A Nanobody and a Muconolactone Isomerase Domain: Residue Changes at a Binding Interface

The target is a muconolactone isomerase domain-containing protein from Bacteroidota.

Target sequence: MKRIIVDIVSNLDAIPNLQDLLPLEFAASLALKEKGVLENLFTKEDRMGAVLIFQDLELEQAKDAVSKLPLFDYFEKVEYFEVSKHF

Starting nanobody, numbered, like the target, sequentially along the chain: QVQLVETGGGLVQAGGSLRLSCAASGNFFGIDLMGWFRQAPGKQRELVAAITDTGITNYADSVKGRFTISRDNTKGSVYLQMNSLKPEDTAVYYCAALGKSPGSRSKLYWGRGTQVTVSS

Computed backbone of the complex, before any changes:
């Protein structure tokens, strides 16, 4: 099954207003999950970003979804990997 | 520039209900996410509920099942129906909107807040 893995590099400790923005980031991410296109959200243990796993959408749609996230302006690097899920 | 004005706060007995309203004015195009935060004395501000421009909602666990957020995109308004209120819901409630424009940084807009006091 096709997935798109998104590796986001950001320094959470350097984001102004993180206490307000992070809950909104999770709310926006949960909306994508309820639409059926976001399978998983992982926050990196070192607080240097996140990993998203998308399903049932094309790469351009995944890029559009990521660009609308509340924290997008603070992402230092965003990489996309189209992958096949075997199990 | 977006300005947000909250109404509907007040004093209510435990078990009661209140409905908060927030009207956005100014240039509110590009607002994808609106919500309500609250801040009780001595505590950090917390997200209570959020709603996307397509109507998908999210709630804090402490209010799920009691509070309902809704939105009128044509008016640029957001509402919070608060039922089964508890003394722990006592806080200043802030309307918030996240505006995004192509080629611009996102901006988080805040209302002035409205006091909600729930007496036992």
């Amino acid at each position: 099954m096709k997935r798109i893995i998104v590796d986001i590099v950001s320094n959470l400790d350097a984001i102004p207003n993180l206490q307000d923005l992070l809950p909104l980031e999770f709310a926006a991410s949960l909306a994508l999950k309820e639409k059926g296109v976001l399978e998983n959200l992982f926050t990196k243990e070192d607080r240097m970003g996140a990993v998203l796993i998308f399903q049932d959408l094309e790469l351009e749609q995944a890029k559009d979804a990521v660009s609308k996230l509340p924290l997008f302006d603070y992402f230092e690097k965003v990489e996309y990997f189209e992958v096949s899920k075997h199990f | 520039q977006v300005q947000l004005v909250e109404t509907g706060g007040g004093l209510v007995q435990a078990g009661g209900s209140l409905r908060l309203s927030c009207a956005a004015s100014g240039n509110f195009f590009g607002i994808d996410l609106m919500g309500w935060f609250r801040q009780a004395p001595g505590k950090q501000r917390e997200l209570v509920a959020a709603i996307t421009d397509t109507g998908i909602t999210n709630y804090a666990d402490s209010v799920k099942g009691r509070f309902t957020i809704s939105r009128d995109n044509t008016k640029g308004s957001v509402y919070l129906q608060m039922n089964s209120l508890k003394p722990e819901d006592t806080a200043v409630y802030y309307c918030a909107a996240l505006g995004k424009s192509p080629g611009s940084r996102s901006k988080l807009y805040w209302g002035r807040g409205t006091q909600v006091t729930v007496s036992s």

Every structure and every outcome described here was computed, and none was measured.

Trial 1 made three changes together in the parent sequence, meaning the best design so far, here the starting nanobody: Thr57Ser + Leu98Glu + Arg105Gln. Thr57, in CDR2, made only slight contact with target Glu34. Leu98, in CDR3, packed against target Pro70, in a loop. Arg105, also in CDR3, packed against target Asp73, and its side chain hydrogen-bonded to that residue's backbone. The triple variant was far inferior by the score, and the parent sequence stayed as it was. No reliable placement of the new side chains was predicted, so their contacts cannot be described. One plausible cause is that Glu98 put a negative charge where a nonpolar side chain had met a proline.

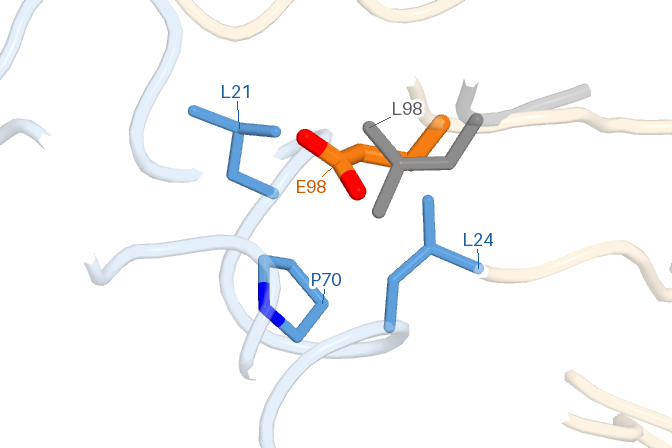
Close-up of Leu98Glu near target Leu21, Leu24 and Pro70, with the old side chain gray, the new one orange and the target's residues blue. Dashes in these pictures mark polar contacts in a single prediction; some don't hold up in repeat predictions, and the text doesn't count them.

Trial 2 tested Ser104Gly + Ser106Val, both in CDR3. Ser104 lay at the edge of target Asp73, while Ser106 formed a hydrogen bond to Asp73 through its own backbone. The pair made a poorer predicted binder, so the parent sequence was kept. Val106 retained the backbone hydrogen bond and added packing against target Pro70, but Gly104 had no lasting contact with the target. The gain at 106 did not make up the difference, and the contacts alone do not show why.

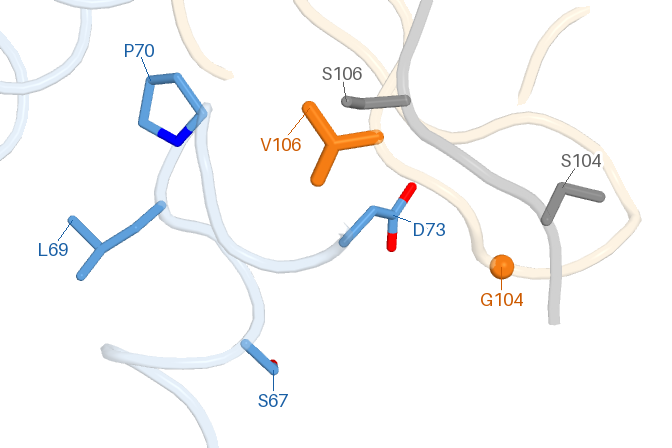
Close-up of Ser106Val and Ser104Gly near target Ser67, Leu69, Pro70 and Asp73.

Trial 3 combined Thr54Gly + Thr57Ser + Asn58Ile, all in CDR2, with Leu108Phe in CDR3. Thr54 and Thr57 brushed target Lys35 and Glu34 respectively. Asn58 packed against target Ala27, and Leu108 sat against target Leu21 and Leu24, all three on helices. This variant was far inferior by the score, leaving the parent sequence in place. Its pose was too uncertain to read new contacts from. Phenylalanine is bulkier than leucine and may have fitted poorly at 108, though three other changes came with it.

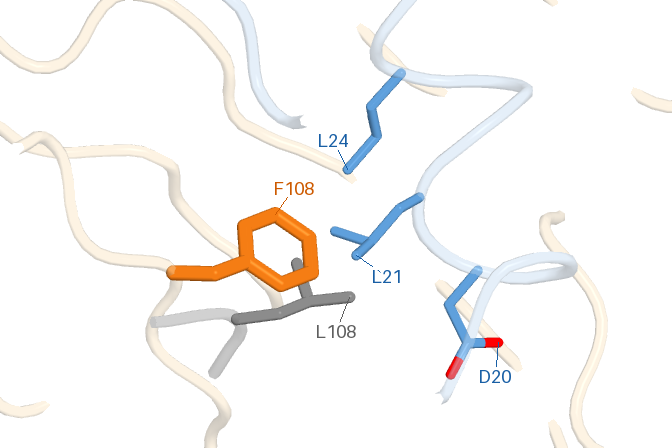
Close-up of Leu108Phe near target Asp20, Leu21 and Leu24.

Trial 4 paired Ala50Ile with Arg105Lys. Ala50, in CDR2, grazed target Ala27; Arg105 had the packing and the hydrogen bond at Asp73 already described. The result was a far poorer predicted binder, and the parent sequence was retained. Ile50 did pack against Ala27, and Lys105 still packed against Asp73, but without the hydrogen bond. Elsewhere, Leu33 lost its packing on target Leu24 and Phe37 its packing on target Asp20. The larger side chain at 50 may have disturbed these neighbors.

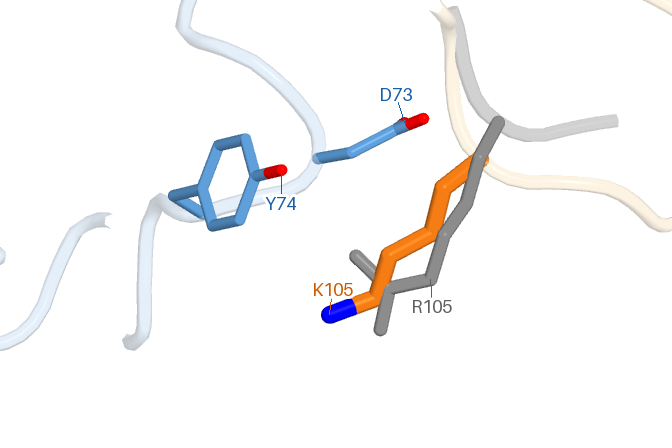
Close-up of Arg105Lys near target Asp73 and Tyr74.

Trial 5 made Ile56Val + Arg105Tyr. Ile56, in CDR2, packed against target Ala31 and Lys35 on a helix, and Arg105 again engaged Asp73. By the score the variant was inferior, and the parent sequence went forward unchanged. Val56 kept Ala31 but lost Lys35, as might be expected of a shorter side chain. Tyr105 packed against Asp73 without the hydrogen bond. Either loss, or both, could account for the result.

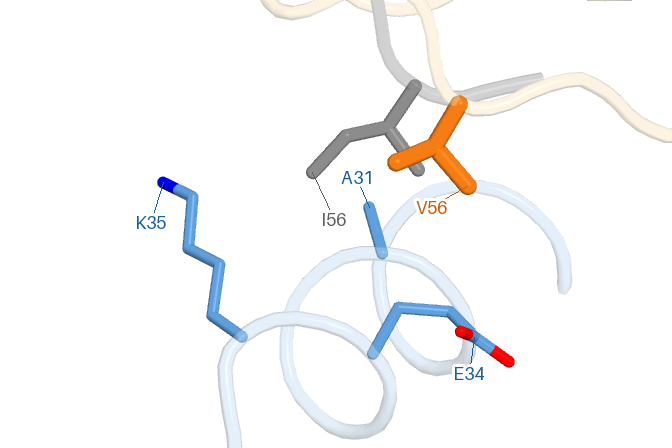
Close-up of Ile56Val near target Ala31, Glu34 and Lys35.

Trial 6 brought in Ala50Arg + Thr52Val + Lys100Asp + Leu108Arg. Ala50 and Thr52, in CDR2, lightly touched target Ala27 and Ala31. Lys100, in CDR3, hydrogen-bonded through its side chain to the backbone of target Leu69, and Leu108 packed against Leu21 and Leu24. The fourfold variant was a far poorer predicted binder and was not carried forward. With no dependable pose, its contacts remain unknown. Arg108 would bring a positive charge to a spot lined by two leucines, which is a likely penalty, but its share cannot be separated from the rest.

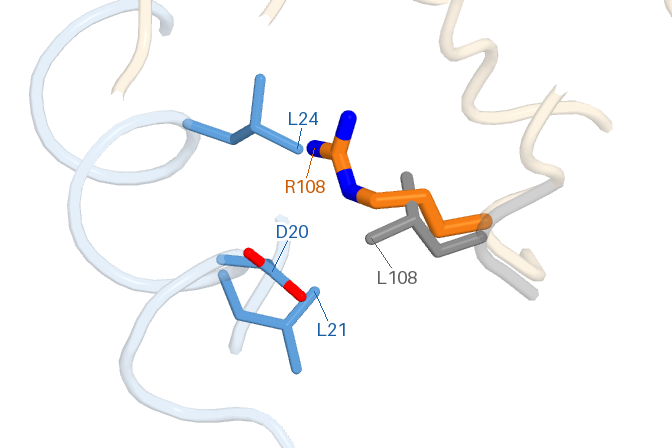
Close-up of Leu108Arg, laid onto the earlier design's pose, near target Asp20, Leu21 and Leu24.

Trial 7 tested Lys100Leu + Ser106Lys. Lys100 held the backbone of Leu69, and Ser106 offered its own backbone to Asp73. The variant came out level with the parent sequence, which was therefore kept. Leu100 made no lasting contact. Lys106 preserved the backbone hydrogen bond to Asp73, added a side-chain hydrogen bond to the backbone of target Ser67, and packed against Lys68, Leu69 and Pro70. The gains at 106 may have been offset by the loss at 100.

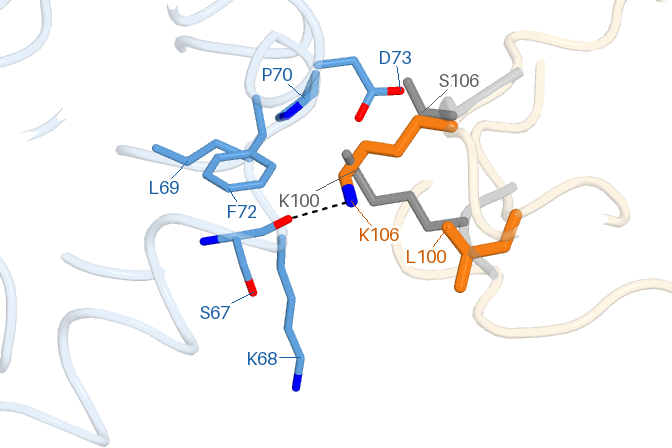
Close-up of Ser106Lys and Lys100Leu near target Ser67, Lys68, Leu69, Pro70, Phe72 and Asp73.

Trial 8 applied Leu33Ser + Asn58Gly + Arg105His + Ser106Gly. Leu33, in CDR1, packed against Leu24; Asn58 covered Ala27; Arg105 and Ser106 both met Asp73. The score placed this variant far below the parent sequence, which stood. No confident arrangement emerged. Serine at 33 and glycine at 58 offer less nonpolar surface to Leu24 and Ala27, a probable part of the cost.

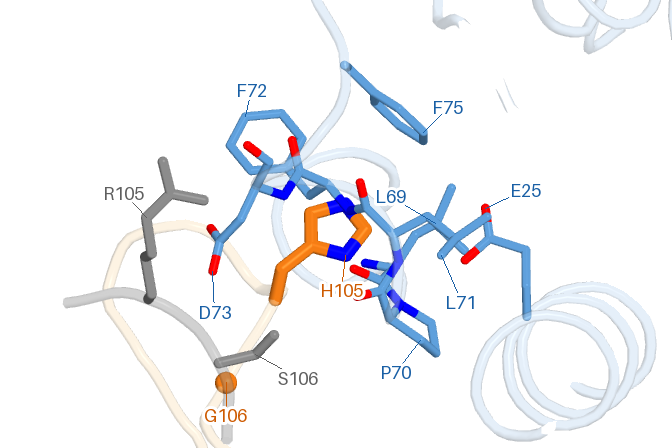
Close-up of Arg105His and Ser106Gly, laid onto the earlier design's pose, near target Glu25, Leu69, Pro70, Leu71, Phe72, Asp73 and Phe75.

Trial 9 joined Leu33Ile + Thr54Ile + Arg105Gln. Leu33 rested on Leu24, Thr54 only skimmed Lys35, and Arg105 bonded to and packed on Asp73. This was a poorer predicted binder, and the parent sequence did not change. Yet several contacts were gained: Ile33 packed on Leu24 and Ala28, Ile54 on Ala31 and Lys35, Thr52 on Ala27 and Ala31, and binder Gln44 on target Gln19. Against that, Leu47 lost Leu24, Ile56 lost Lys35, and Gln105 packed on Asp73 without the hydrogen bond. That missing bond is a possible reason.

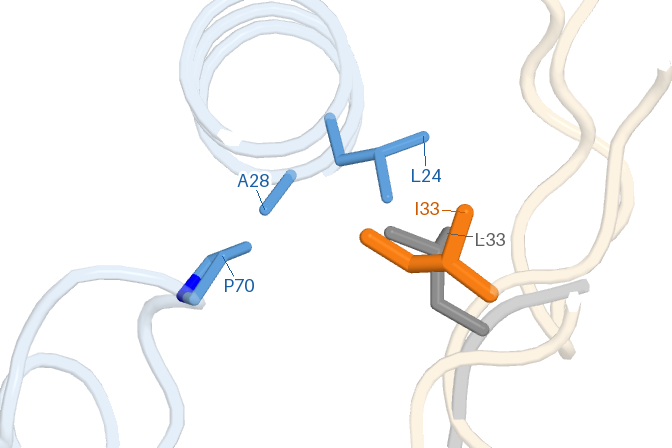
Close-up of Leu33Ile near target Leu24, Ala28 and Pro70.

Trial 10 comprised Asn58Ser + Leu98Val + Arg105Lys. Asn58 packed against Ala27, Leu98 against Pro70, and Arg105 made its usual two contacts with Asp73. The combination was inferior by the score, so the parent sequence remained. Ser58 and Val98 kept their partners, and Lys105 packed on Asp73 and Tyr74. Leu108 gained Asp20 while Phe37 lost it. Once more the hydrogen bond from residue 105 was gone, which may explain the drop.

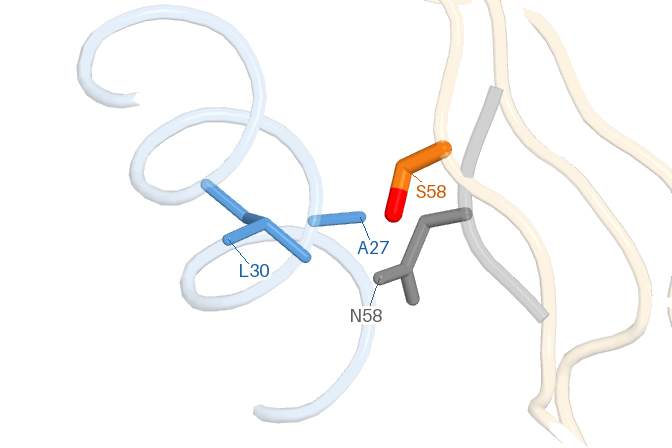
Close-up of Asn58Ser near target Ala27 and Leu30.

Trial 11 combined Thr54Asp + Ser106Lys. Thr54 had little more than a passing contact with Lys35, and Ser106 used its backbone to bond Asp73. This variant was superior by the score and became the new parent sequence. Asp54 formed a salt bridge with Lys35, a pairing of opposite charges. Lys106 kept the backbone bond to Asp73, and its side chain hydrogen-bonded to the backbones of Ser67, Lys68 and Leu69. The added polar contacts probably helped, but the trial does not divide the credit between the two changes.

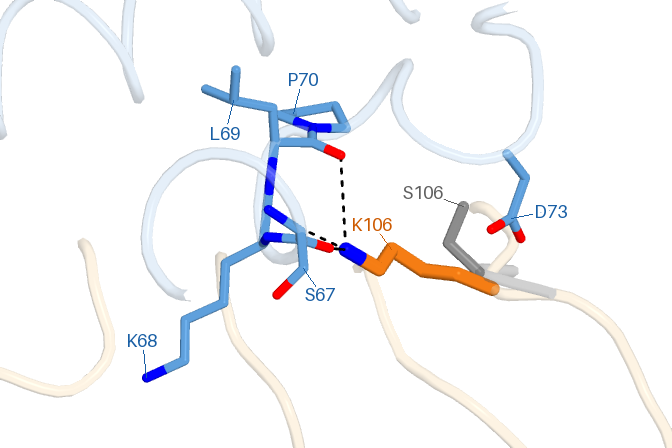
Close-up of Ser106Lys near target Ser67, Lys68, Leu69, Pro70 and Asp73.

Trial 12 changed this new parent by Ile56Asp + Asn58Val + Leu98Tyr. Ile56 now packed against Ala31, Glu34 and Lys35; Asn58 and Leu98 still covered Ala27 and Pro70. The outcome was a far poorer predicted binder, and the parent from trial 11 was kept. The new side chains could not be placed with confidence. Asp56 would set a negative charge close to Glu34, and repulsion there is one likely contributor.

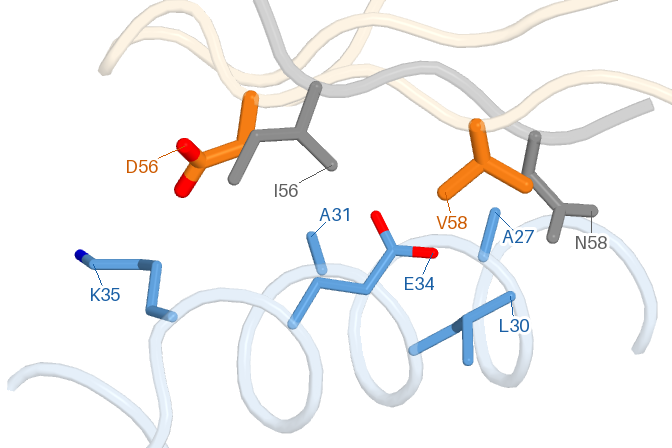
Close-up of Ile56Asp and Asn58Val near target Ala27, Leu30, Ala31, Glu34 and Lys35.

Trial 13 introduced Leu33Ile + Asn58Gln + Leu98Val + Arg105Lys. Leu33 packed on Leu24, Asn58 on Ala27 and Leu98 on Pro70. Arg105, in this parent, packed on Asp73 but no longer hydrogen-bonded to it. The four changes together gave a better predicted binder, which became the parent sequence. Ile33 moved to Ala27 and Ala28, while Val98 and Lys105 kept their partners. Gln58 packed on Ala27 and Leu30 and hydrogen-bonded to Glu34. Asp32 packed on Lys68, Asp53 formed a salt bridge with it, and Lys106 packed on Pro70. Lys106 lost its bond to the Lys68 backbone, and Leu108 lost Leu24. The longer, still polar side chain at 58 is a plausible source of benefit, though not an isolated one.

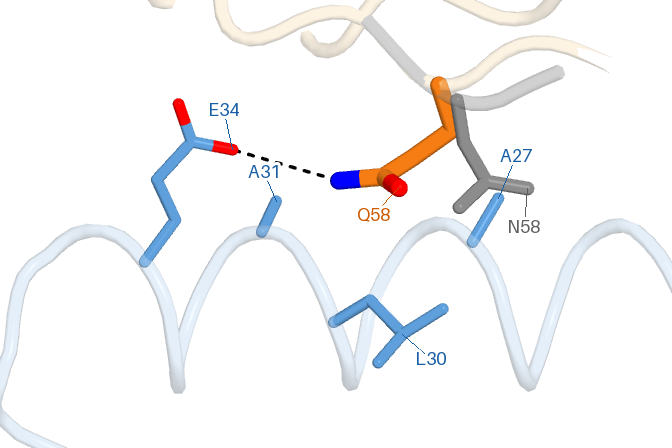
Close-up of Asn58Gln near target Ala27, Leu30, Ala31 and Glu34.

Trial 14 made Ile33Phe + Ala50Val + Gln58Ile + Lys106Phe. Ile33 covered Ala27 and Ala28, Ala50 touched Leu24 and Ala27 lightly, and Gln58 had the contacts just gained. Lys106 bonded to the backbones of Ser67 and Leu69, packed on Pro70 and Asp73, and kept its own backbone bond to Asp73. The variant was far inferior by the score, and the parent from trial 13 held its place. Its pose was unreliable. The side chains of Ile58 and Phe106 cannot form the hydrogen bonds that glutamine and lysine had made, a likely share of the loss.

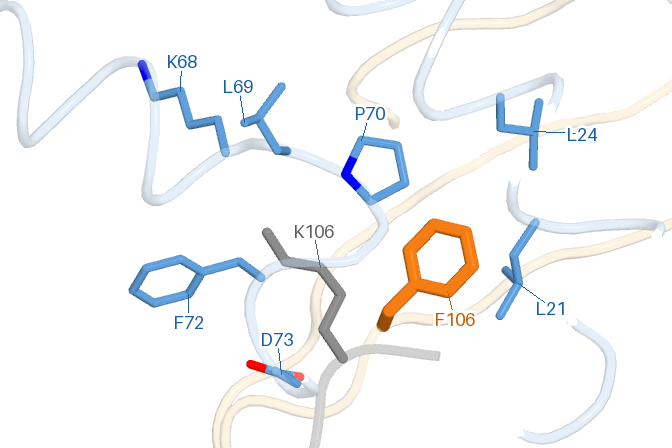
Close-up of Lys106Phe near target Leu21, Leu24, Lys68, Leu69, Pro70, Phe72 and Asp73.

Trial 15 tested Phe29Thr + Gly30Arg, in CDR1, with Thr57Pro in CDR2. Neither Phe29 nor Gly30 had a lasting target contact, and Thr57 merely brushed Glu34. The trio was a better predicted binder and was adopted as the parent sequence. Arg30 hydrogen-bonded through its side chain to the backbone of Ser67, and Asp53 gained packing on Lys68. Thr29 still touched nothing, and Pro57 stayed at the margin of Glu34. The new bond from Arg30 is the clearest candidate for the gain, but the other two changes may have contributed.

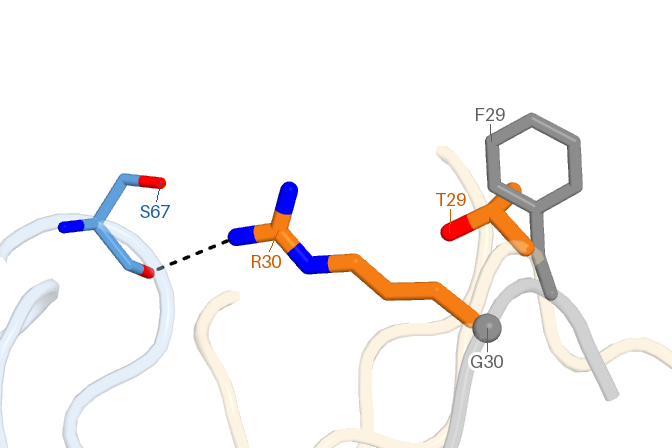
Close-up of Gly30Arg and Phe29Thr near target Ser67.

Trial 16 paired Val98Pro with Lys106Ile. Val98 packed on Pro70. Lys106 bonded to the backbones of Ser67, Lys68 and Leu69, packed on Pro70 and Asp73, and bonded to Asp73 through its own backbone. The pair was inferior by the score, and the parent sequence was left alone. Pro98 packed on Leu24 as well as Pro70. Ile106 kept packing on Asp73 and made backbone hydrogen bonds to Asp73 and Tyr74, but the side-chain bonds disappeared, as did the packing of Asp53 on Lys68. An isoleucine side chain cannot hydrogen-bond, which probably mattered.

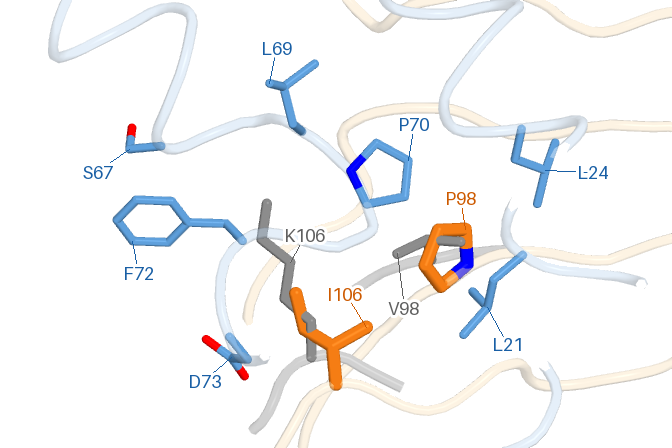
Close-up of Lys106Ile and Val98Pro near target Leu21, Leu24, Ser67, Leu69, Pro70, Phe72 and Asp73.

Trial 17 made Phe28Tyr in CDR1 with Gly99Ala + Pro102Leu in CDR3. None of the three original residues had a steady contact with the target. The score showed essentially no difference, and the parent from trial 15 was retained. The replacements touched nothing either, although Ile33 gained packing on Leu24. An even result is unsurprising for positions away from the contact surface.

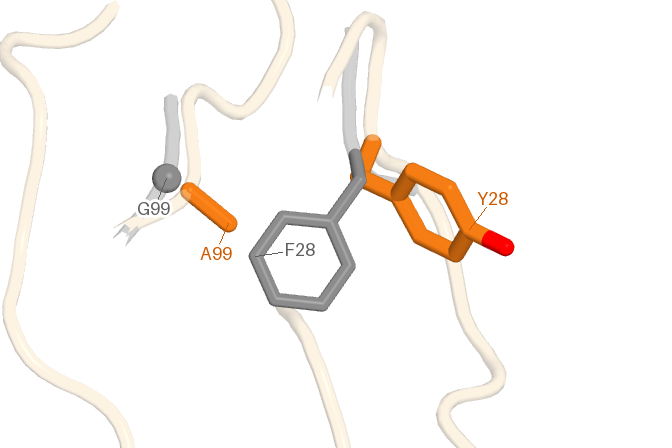
Close-up of Phe28Tyr and Gly99Ala, with no target residue close enough to be drawn.

The best design overall was therefore the one made in trial 15, far superior by the score to the starting nanobody.

Final nanobody sequence: QVQLVETGGGLVQAGGSLRLSCAASGNFTRIDIMGWFRQAPGKQRELVAAITDDGIPQYADSVKGRFTISRDNTKGSVYLQMNSLKPEDTAVYYCAAVGKSPGSKKKLYWGRGTQVTVSS

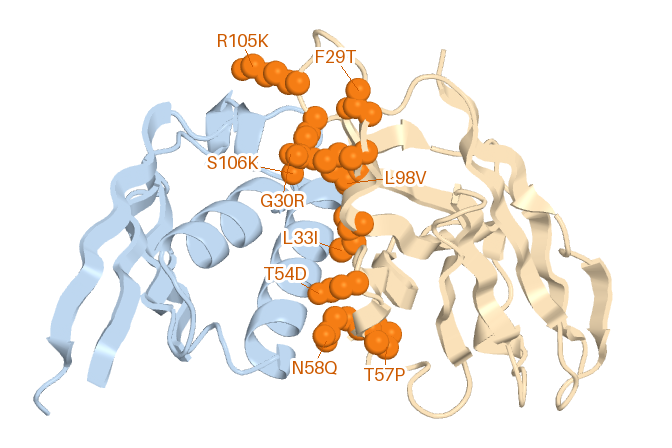
The whole final complex, with the target pale blue, the binder pale orange and the side chains that differ from the start shown as orange spheres.

For this target, the predictions favor a nonpolar center ringed by polar and charged contacts. At the center, Leu108 meets the helix around Leu21, and both phenylalanine and arginine there came with large losses. Isoleucine at 33 suits the alanines at 27 and 28, though it also appeared in a losing combination; serine and phenylalanine appeared only in losing ones. Position 98 needs a modest nonpolar side chain against Pro70: valine served in the final design, while glutamate, tyrosine and proline all accompanied losses. Ile56 is best kept, since valine and aspartate both came with poorer results. Ala50 is best left small, as every larger residue tried there coincided with a large loss.

Around that center, the side chain should match its neighbor. Lys106 reaches the backbones of Ser67, Lys68 and Leu69, and replacing it with phenylalanine or isoleucine accompanied losses. Arg30 adds another bond at Ser67. Asp54 and Asp53 pair with Lys35 and Lys68, and Gln58 reaches Glu34, where smaller or purely nonpolar residues did not prosper. Lys100, which forms a salt bridge with Asp73 in the final design, is worth keeping. Lysine at 105 depends on context: it failed twice beside Ser106 and succeeded only after Lys106 was present. Framework residues Phe37, Arg45, Leu47 and Trp110 also contact the helix but were never varied, so their importance is untested.

What to avoid is a charge set among the leucines or against Pro70, a negative charge near Glu34, and the loss of side chains that bond to the Ser67 to Leu69 backbone. Because every trial changed several residues at once, these remain predicted tendencies, not proven rules for single positions.